Sequence variants of a minibinder against bacterial 3-dehydroquinate dehydratase

Target sequence: MKILVLNGPNLNLLGTREPEIYGHETLADIETEMKAVCPEVEIEFRQSNAESDLITWIGAARGQFDGIIINPAALTHTSLGVCDALKAVADVVPAVEVHLSNTHKREEIRHTSLTASACIGQIMGFQGFGYTLALRALVNRLERS

Starting binder sequence: SSPIRRLADVVLEDVAEFLRREGIKKLDGVIIELDEGKQEMLLYLKHKDRLYTVYFEAAGDNQ

This is the structural model for those sequences.
Amino acid sequence: MKILVLNGPNLNLLGTREPEIYGHETLADIETEMKAVCPEVEIEFRQSNAESDLITWIGAARGQFDGIIINPAALTHTSLGVCDALKAVADVVPAVEVHLSNTHKREEIRHTSLTASACIGQIMGFQGFGYTLALRALVNRLERS
Amino acid sequence: SSPIRRLADVVLEDVAEFLRREGIKKLDGVIIELDEGKQEMLLYLKHKDRLYTVYFEAAGDNQ
């Protein structure tokens, strides 16, 4: 099983920027923990500040990856391109959306994100642990289908 | 058990571990919704000013 983990704009600064809000873990720390929790799963971890990189990587995931974990960062509310790319592969490459923090009320969860309609689930507010939670949930989902 | 129930079990196990790691001993609010008919789950936790959400829907479970 092979999972693509995508990280949007400015997530390369994670661990140094506003650690009280986003946590003290770097993307490298998160990748290390995910690989330790599911050592049988092949994980590929990518980050870009460019919307076009995310769109291209998502579109290429069909036939290469079994699932996607995505933190779209600022693109969550602005990128129809990322949303459309996720929808285009969703029939064979399901995606789980992750956010480090959460200020949304319960009723807002289903309507908080442009990309949410393209994903099978959303995990918010667990900081870096949200990626591990997403991975275990996505693996559970994929093993049933 | 149903697919969404099994997913909820995995999620709850991991969330319990998260709470332990963070030293969170008391929650100010907890909402757990499990609808096996719609194959949806929602977990919503509040601790002080922090909010934690897990939401899954089973749009793909029949595919």

All structures and outcomes described here were predicted by computation, and none was measured in an experiment.

1. Alanine in place of the binder's Val11 gave a large predicted loss against the template, meaning the best design so far, here the starting sequence. Val11, in the binder's helix, had rested against Leu133 in a target helix, and the variant could not be placed on the target with confidence. Alanine lacks valine's branches, so it probably left a gap between the helices. The mutation was dropped.

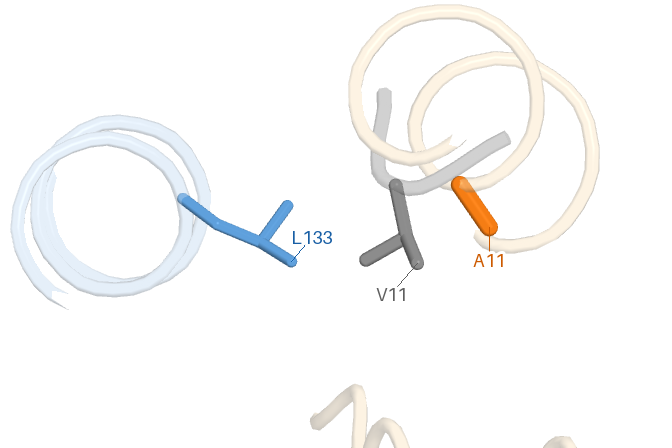
Alanine in place of Val11 near target Leu133, with the variant overlaid on the earlier design's pose, the old side chain in gray, the new one in orange and the target in blue. The close-ups each come from a single predicted structure, whose polar contacts are dashed; a bond that most other predictions lack is treated as absent in the text.

2. Phenylalanine in place of Tyr44 produced a predicted gain and became part of the template. Both rings, projecting from the binder's second strand, lay against target Arg106, so the contacts alone did not explain the difference. The mutation removed only a hydroxyl, which may have been costly to shield from water at this spot.

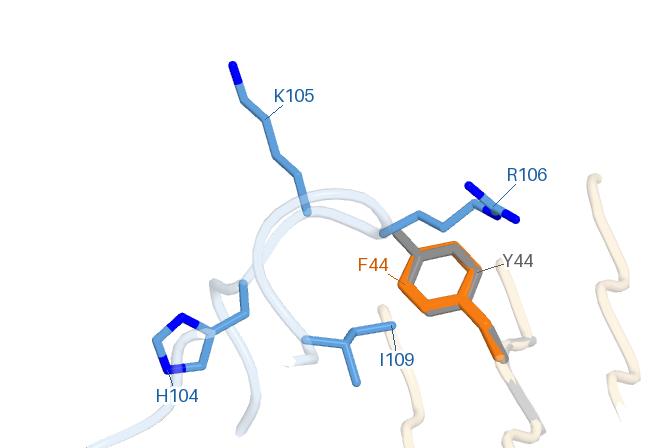
Phenylalanine in place of Tyr44, with target His104, Lys105, Arg106 and Ile109.

3. Phenylalanine in place of Leu7, together with tyrosine in place of Gln63, brought a large predicted loss, and neither was kept. Leu7 in the helix had only grazed target Ala137 and Asn140, whereas the new ring pressed against Ala137. The binder's last residue had no lasting target contact in either form. A rigid ring fitting poorly between the helices seemed the likelier cause, although the mutations were not tested separately.

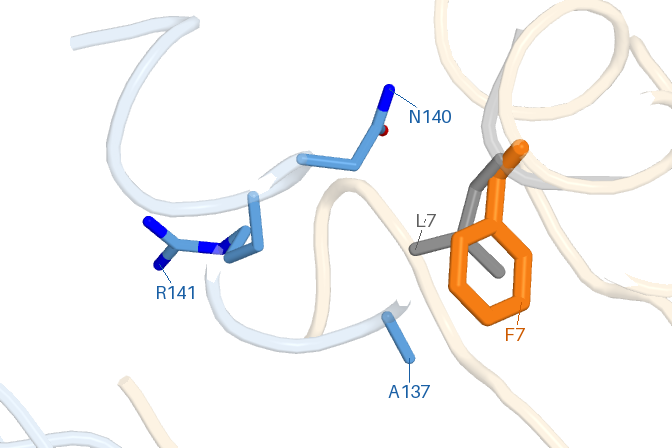
Phenylalanine in place of Leu7, with target Ala137, Asn140 and Arg141.

4. With tyrosine in place of Arg6 and phenylalanine in place of Arg21, the predicted loss was large, and the template stood. In the binder's helix, Arg6 had leaned on target Arg144 despite their like charges, and Arg21 had formed a salt bridge with target Glu33. No reliable binding arrangement emerged for the variant. Bulky rings may have been poor substitutes for flexible, water-friendly side chains, but either mutation could have been responsible.

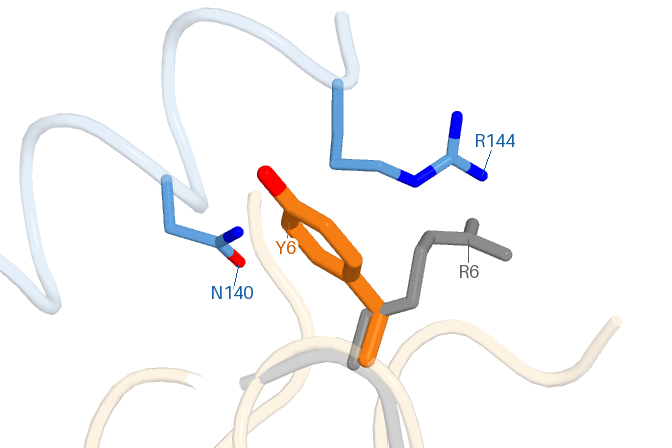
Tyrosine in place of Arg6, overlaid on the earlier design's pose, with target Asn140 and Arg144.

5. Tyrosine in place of Phe18 and glutamine in place of Val54 led to a large predicted loss and were discarded. Phe18 in the helix had met target Phe126 and Phe129, while Val54 in the third strand had nestled among target Ile123, Phe126 and Leu133. The variant's position on the target was uncertain. Glutamine probably put a polar amide into a greasy patch that offered it little hydrogen bonding, though this trial could not separate the two effects.

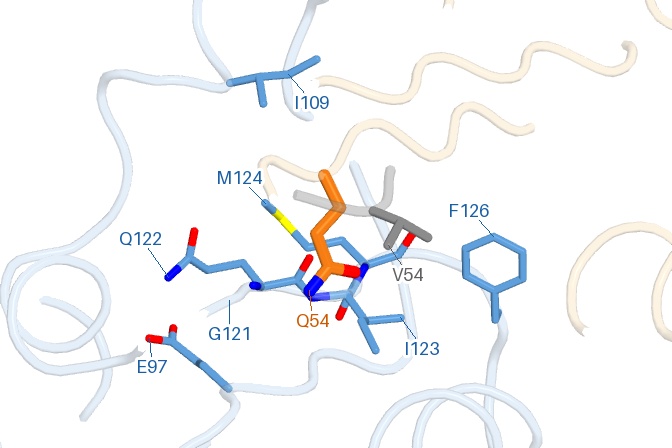
Glutamine in place of Val54, overlaid on the earlier design's pose, with target residues including Gln122, Ile123, Met124 and Phe126.

6. Tyrosine in place of Phe18, paired with glutamate in place of Gly29, yielded a predicted gain, and both entered the template. Tyr18 kept the aromatic contacts with target Phe126 and Phe129, which pointed to Gln54 as the problem in the previous trial. In the first strand, where glycine had made no regular contact, Glu29 formed a salt bridge with target Arg106, while the binder's Glu33 lost its own bridge to that arginine. A better-placed charge or a strand stiffened by losing glycine could have helped, but neither mutation was isolated.

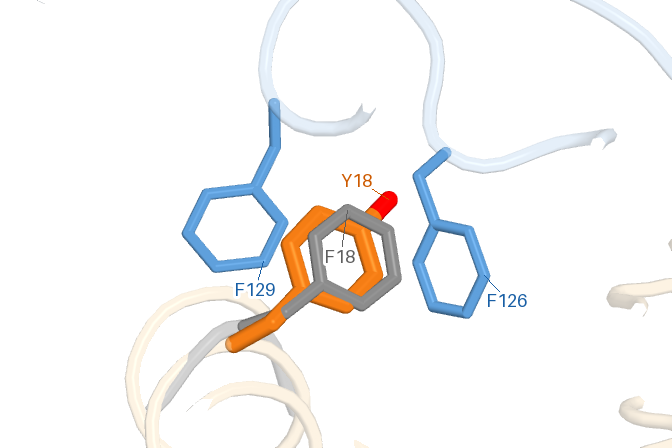
Tyrosine in place of Phe18, with target Phe126 and Phe129.

7. Asparagine in place of Glu57 and leucine in place of Ala58 made for a predicted gain, and both were carried forward. Position 57, at the end of the third strand, kept its backbone hydrogen bond to target Ile120. In the following loop, Ala58 had scarcely reached target Arg141, whereas leucine settled against both Ile120 and Arg141. Elsewhere, binder Arg6 gained contact with target Arg144, and binder Phe44 lost contact with target Ile109. Leucine's added nonpolar surface was a plausible explanation, though removing the neighboring charge may also have mattered.

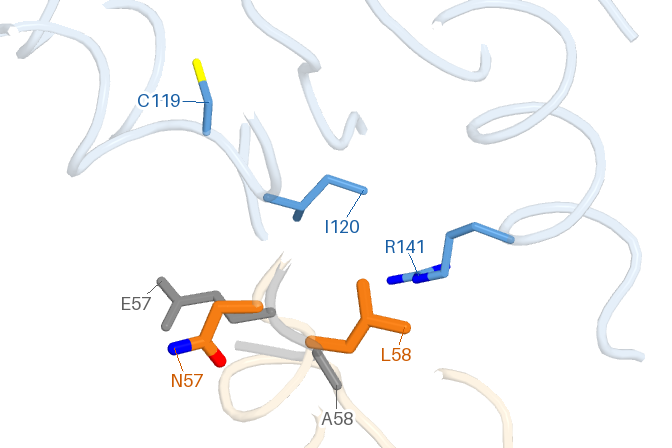
Asparagine in place of Glu57 and leucine in place of Ala58, with target Cys119, Ile120 and Arg141.

8. Lysine in place of Leu7 plus alanine in place of Val15 caused a large predicted loss, so both helix mutations were rejected. Lys7 still touched target Ala137 and added a hydrogen bond to its backbone. Val15 had fitted against target Phe126 and Leu133, but alanine only brushed Phe126. New contacts elsewhere, including a salt bridge from binder Arg21 to target Glu33, did not compensate. Thinner hydrophobic packing, a partly buried charge, or both could have accounted for the result.

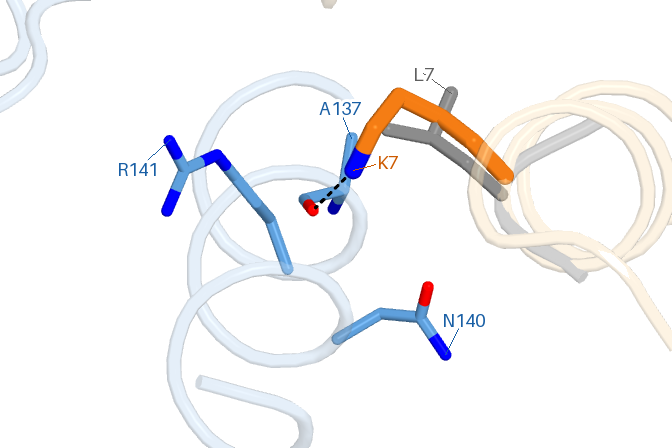
Lysine in place of Leu7, with target Ala137, Asn140 and Arg141.

9. Tyrosine in place of the binder's Glu33 and phenylalanine in place of Tyr52 left the prediction about level, and the template was retained. Position 33 in the first strand gave up a marginal contact with target Arg110. In the third strand, Phe52 covered target Gly125 and Phe126 as tyrosine had, suggesting that this contact did not depend on the hydroxyl.

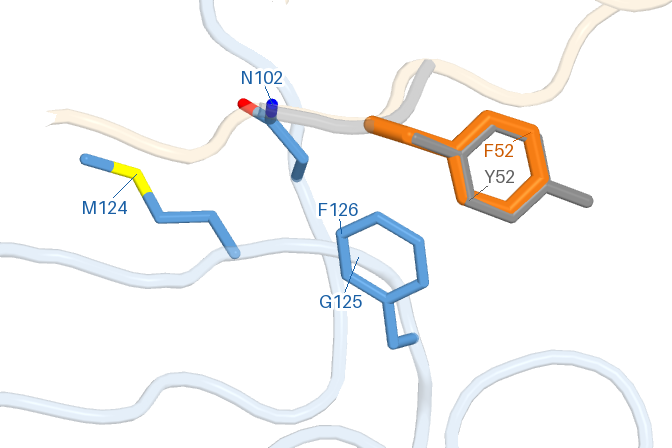
Phenylalanine in place of Tyr52, with target Asn102, Met124, Gly125 and Phe126.

10. Glutamine in place of Ser1 and phenylalanine in place of Tyr18 made no appreciable predicted difference and were not adopted. Neither residue at position 1 engaged the target consistently, and either ring at 18 met target Phe126 and Phe129. Binder Asp14 picked up target Phe129, and binder Arg21 bridged to target Glu33. The hydroxyl at 18 thus looked dispensable, indirectly suggesting that Glu29 had mattered more in trial 6.

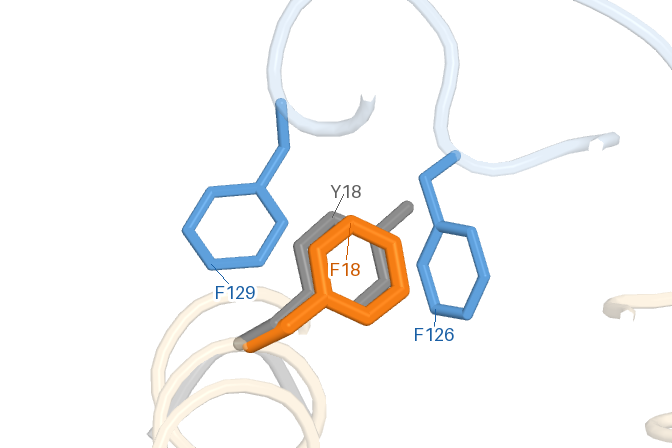
Phenylalanine in place of Tyr18, with target Phe126 and Phe129.

11. Leucine in place of Arg6 with phenylalanine in place of Tyr55 gave neither a predicted gain nor a loss, leaving the template as it was. Leu6 stayed against target Arg144 without the charge repulsion. In the third strand, Phe55 kept target Arg110 and the backbone hydrogen bond to target Gln122 but let go of Ile109, which binder Phe44 now touched. These changes were presumably minor or offset each other.

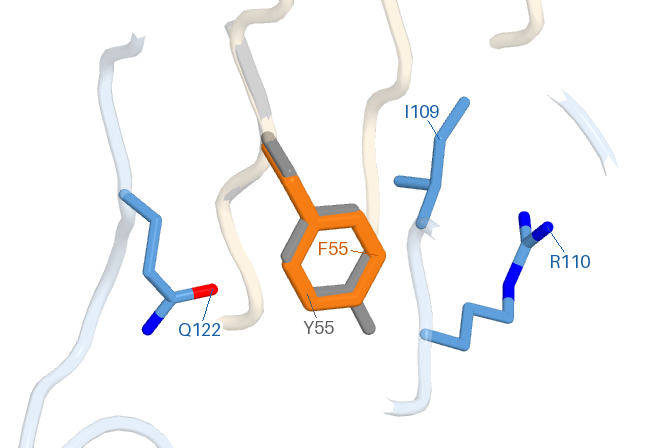
Phenylalanine in place of Tyr55, with target Ile109, Arg110 and Gln122.

12. Methionine in place of Tyr55 was predicted to be roughly neutral and was not kept. It preserved the contact with target Ile109 and the backbone bond to Gln122, while its side chain lay against Gln122 instead of Arg110. Binder Glu40 lost its salt bridge to target Arg110, and binder Phe44 gained target Ile109. An aromatic ring was apparently unnecessary at 55.

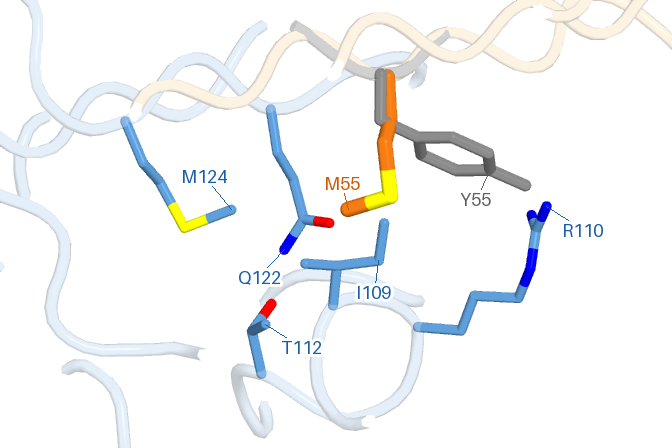
Methionine in place of Tyr55, with target Ile109, Arg110, Thr112, Gln122 and Met124.

13. Serine in place of Leu51 and phenylalanine in place of Thr53 came out about even in the prediction, and the template stayed. Ser51 exchanged packing against target Asn102 and Thr103 for a hydrogen bond to Asn102. Further along the third strand, Phe53 lost threonine's hydrogen bond to that asparagine but lay across target Ile109 and Met124, keeping the backbone bond to Met124. The two positions may have compensated by trading polar and nonpolar roles.

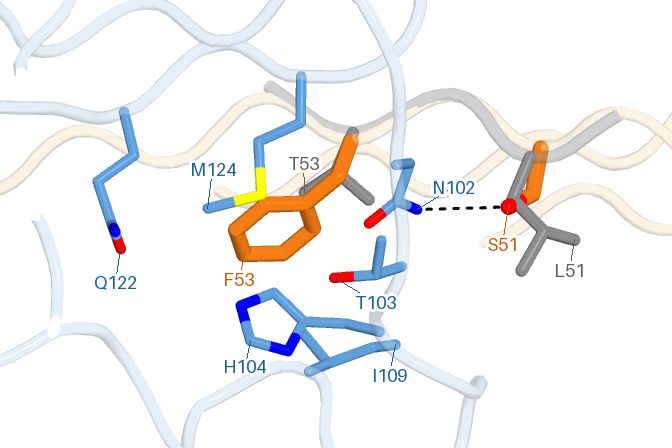
Serine in place of Leu51 and phenylalanine in place of Thr53, with target residues including Asn102, Thr103, Ile109 and Met124.

14. With glutamate in place of Arg6 and serine in place of Tyr55, the prediction hardly moved, and neither was retained. Glu6 turned the repulsion with target Arg144 into a salt bridge. Ser55 held the backbone bond to target Gln122 but no longer reached Ile109 or Arg110, and the bridge from binder Glu40 to Arg110 disappeared. Better charge pairing may have balanced poorer packing, or neither side chain mattered much.

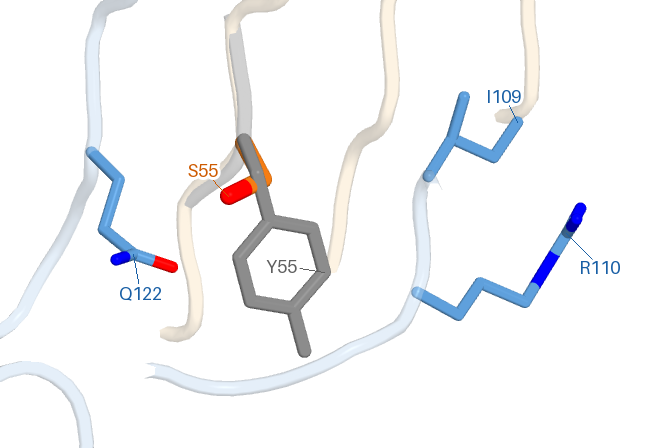
Serine in place of Tyr55, with target Ile109, Arg110 and Gln122.

15. Valine in place of Glu13 showed no clear predicted gain or loss and was set aside. The glutamate had formed a salt bridge from the helix to target Arg136, whereas valine had no persistent partner. That bridge appeared expendable, perhaps because the binder's Asp14 also paired with the same arginine.

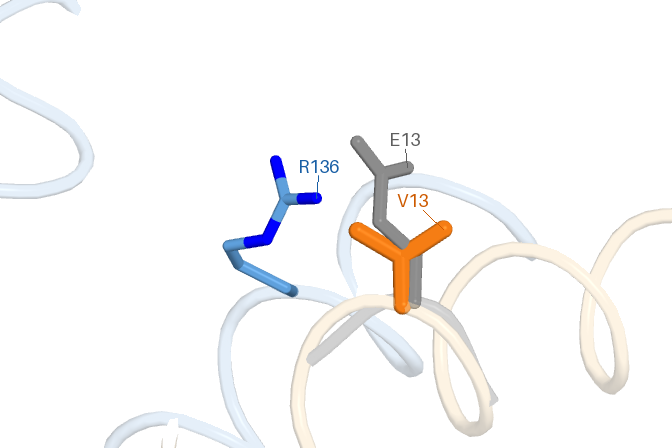
Valine in place of Glu13, with target Arg136.

16. Histidine in place of Tyr55 left the predicted result essentially unchanged, so tyrosine remained. The smaller ring touched target Arg110 but not Ile109, and the backbone bond to target Gln122 survived. Elsewhere, binder Arg6 and Leu51 lost contact with target Arg144 and Thr103, respectively. Every replacement at 55 had kept the backbone bond, which probably explained the position's tolerance.

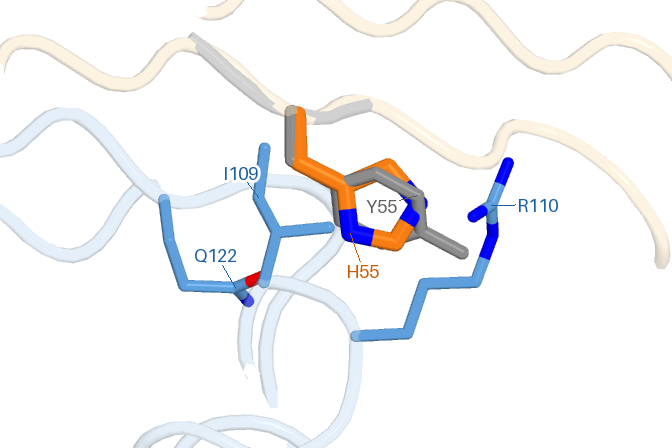
Histidine in place of Tyr55, with target Ile109, Arg110 and Gln122.

17. Tryptophan in place of Thr53 was predicted to match the template and did not replace it. The large ring spread over target Ile109, Gln122 and Met124, with the backbone bond to Met124 intact. However, the hydrogen bond to target Asn102 was gone, and binder Tyr55 lost contact with target Ile109. The extra bulk seemed to redistribute interactions without a net benefit.

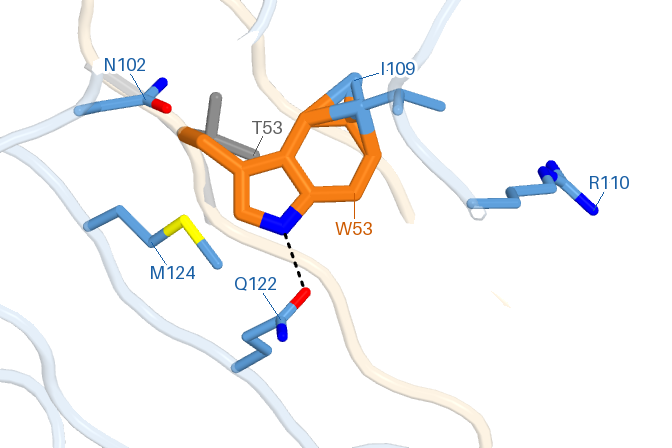
Tryptophan in place of Thr53, with target Asn102, Ile109, Arg110, Gln122 and Met124.

18. Phenylalanine in place of Tyr18 and glutamate in place of Arg21 amounted to a predicted tie, and neither was carried forward. The ring at 18 again lay against target Phe126 and Phe129. Arg21 had made only glancing contact with target Glu33 and Phe129, and glutamate made none that lasted. Tolerance of this charge reversal suggested that losing the positive charge at 21 was not enough to explain trial 4.

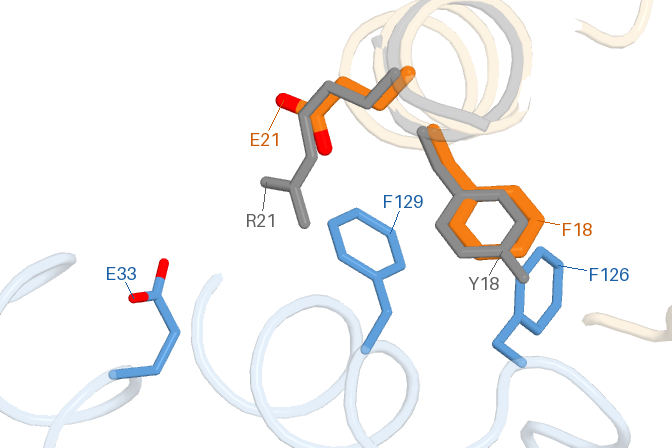
Phenylalanine in place of Tyr18 and glutamate in place of Arg21, with target Glu33, Phe126 and Phe129.

19. Lysine in place of Arg50 had little predicted effect and was not taken up. Arg50, in the third strand, had just skimmed target Gln127, and lysine formed no stable contact. Exchanging one long, positive side chain for another at the rim probably disturbed very little.

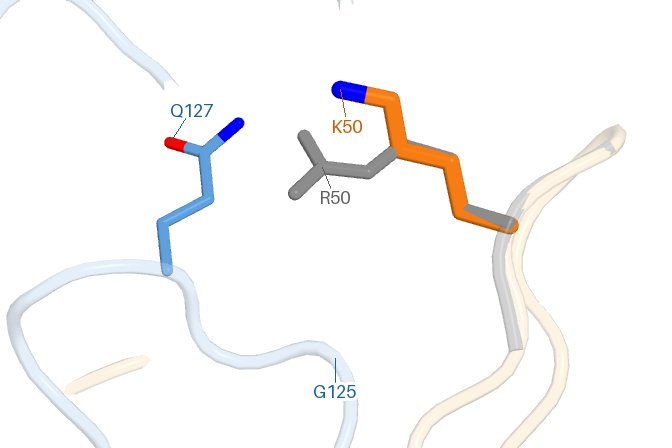
Lysine in place of Arg50, with target Gly125 and Gln127.

The best design overall was the template established in trial 7, a large predicted gain over the start with a confidently modelled interface. It carried tyrosine in place of Phe18, glutamate in place of Gly29, phenylalanine in place of Tyr44, asparagine in place of Glu57 and leucine in place of Ala58.

Final binder sequence: SSPIRRLADVVLEDVAEYLRREGIKKLDEVIIELDEGKQEMLLFLKHKDRLYTVYFNLAGDNQ

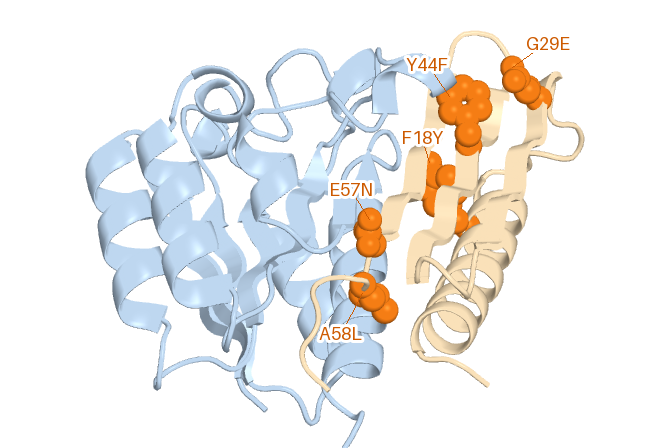
The whole final complex, with the target in pale blue, the binder in pale orange and the side chains that differ from the start as orange spheres.

The predictions favored a binder that covered the target's hydrophobic patch around Ile123, Phe126, Phe129, Leu133 and Ala137. On the binder's helix, that meant aliphatic side chains at Leu7, Val11 and Val15, and either phenylalanine or tyrosine at 18. The third strand contributed an aromatic ring at 52, along with Val54 and Phe56, the last of which was never varied. Binder positions 53, 55 and 57 made backbone hydrogen bonds to target Met124, Gln122 and Ile120, and both 53 and 55 accepted quite different side chains.

Around this core, the predictions favored phenylalanine at binder position 44 against target Arg106. They also favored the paired changes that included Leu58, beside target Ile120 and Arg141, and Glu29, although its salt bridge was not among the final modelled contacts. Charges at binder positions 6, 13 and 21 looked negotiable. The clearest thing to avoid was shrinking Val11. On the weaker evidence of paired mutations, the predictions also disfavored shrinking Val15, a polar residue at 54, a ring or a positive charge at 7, and aromatic residues at 6 and 21 together.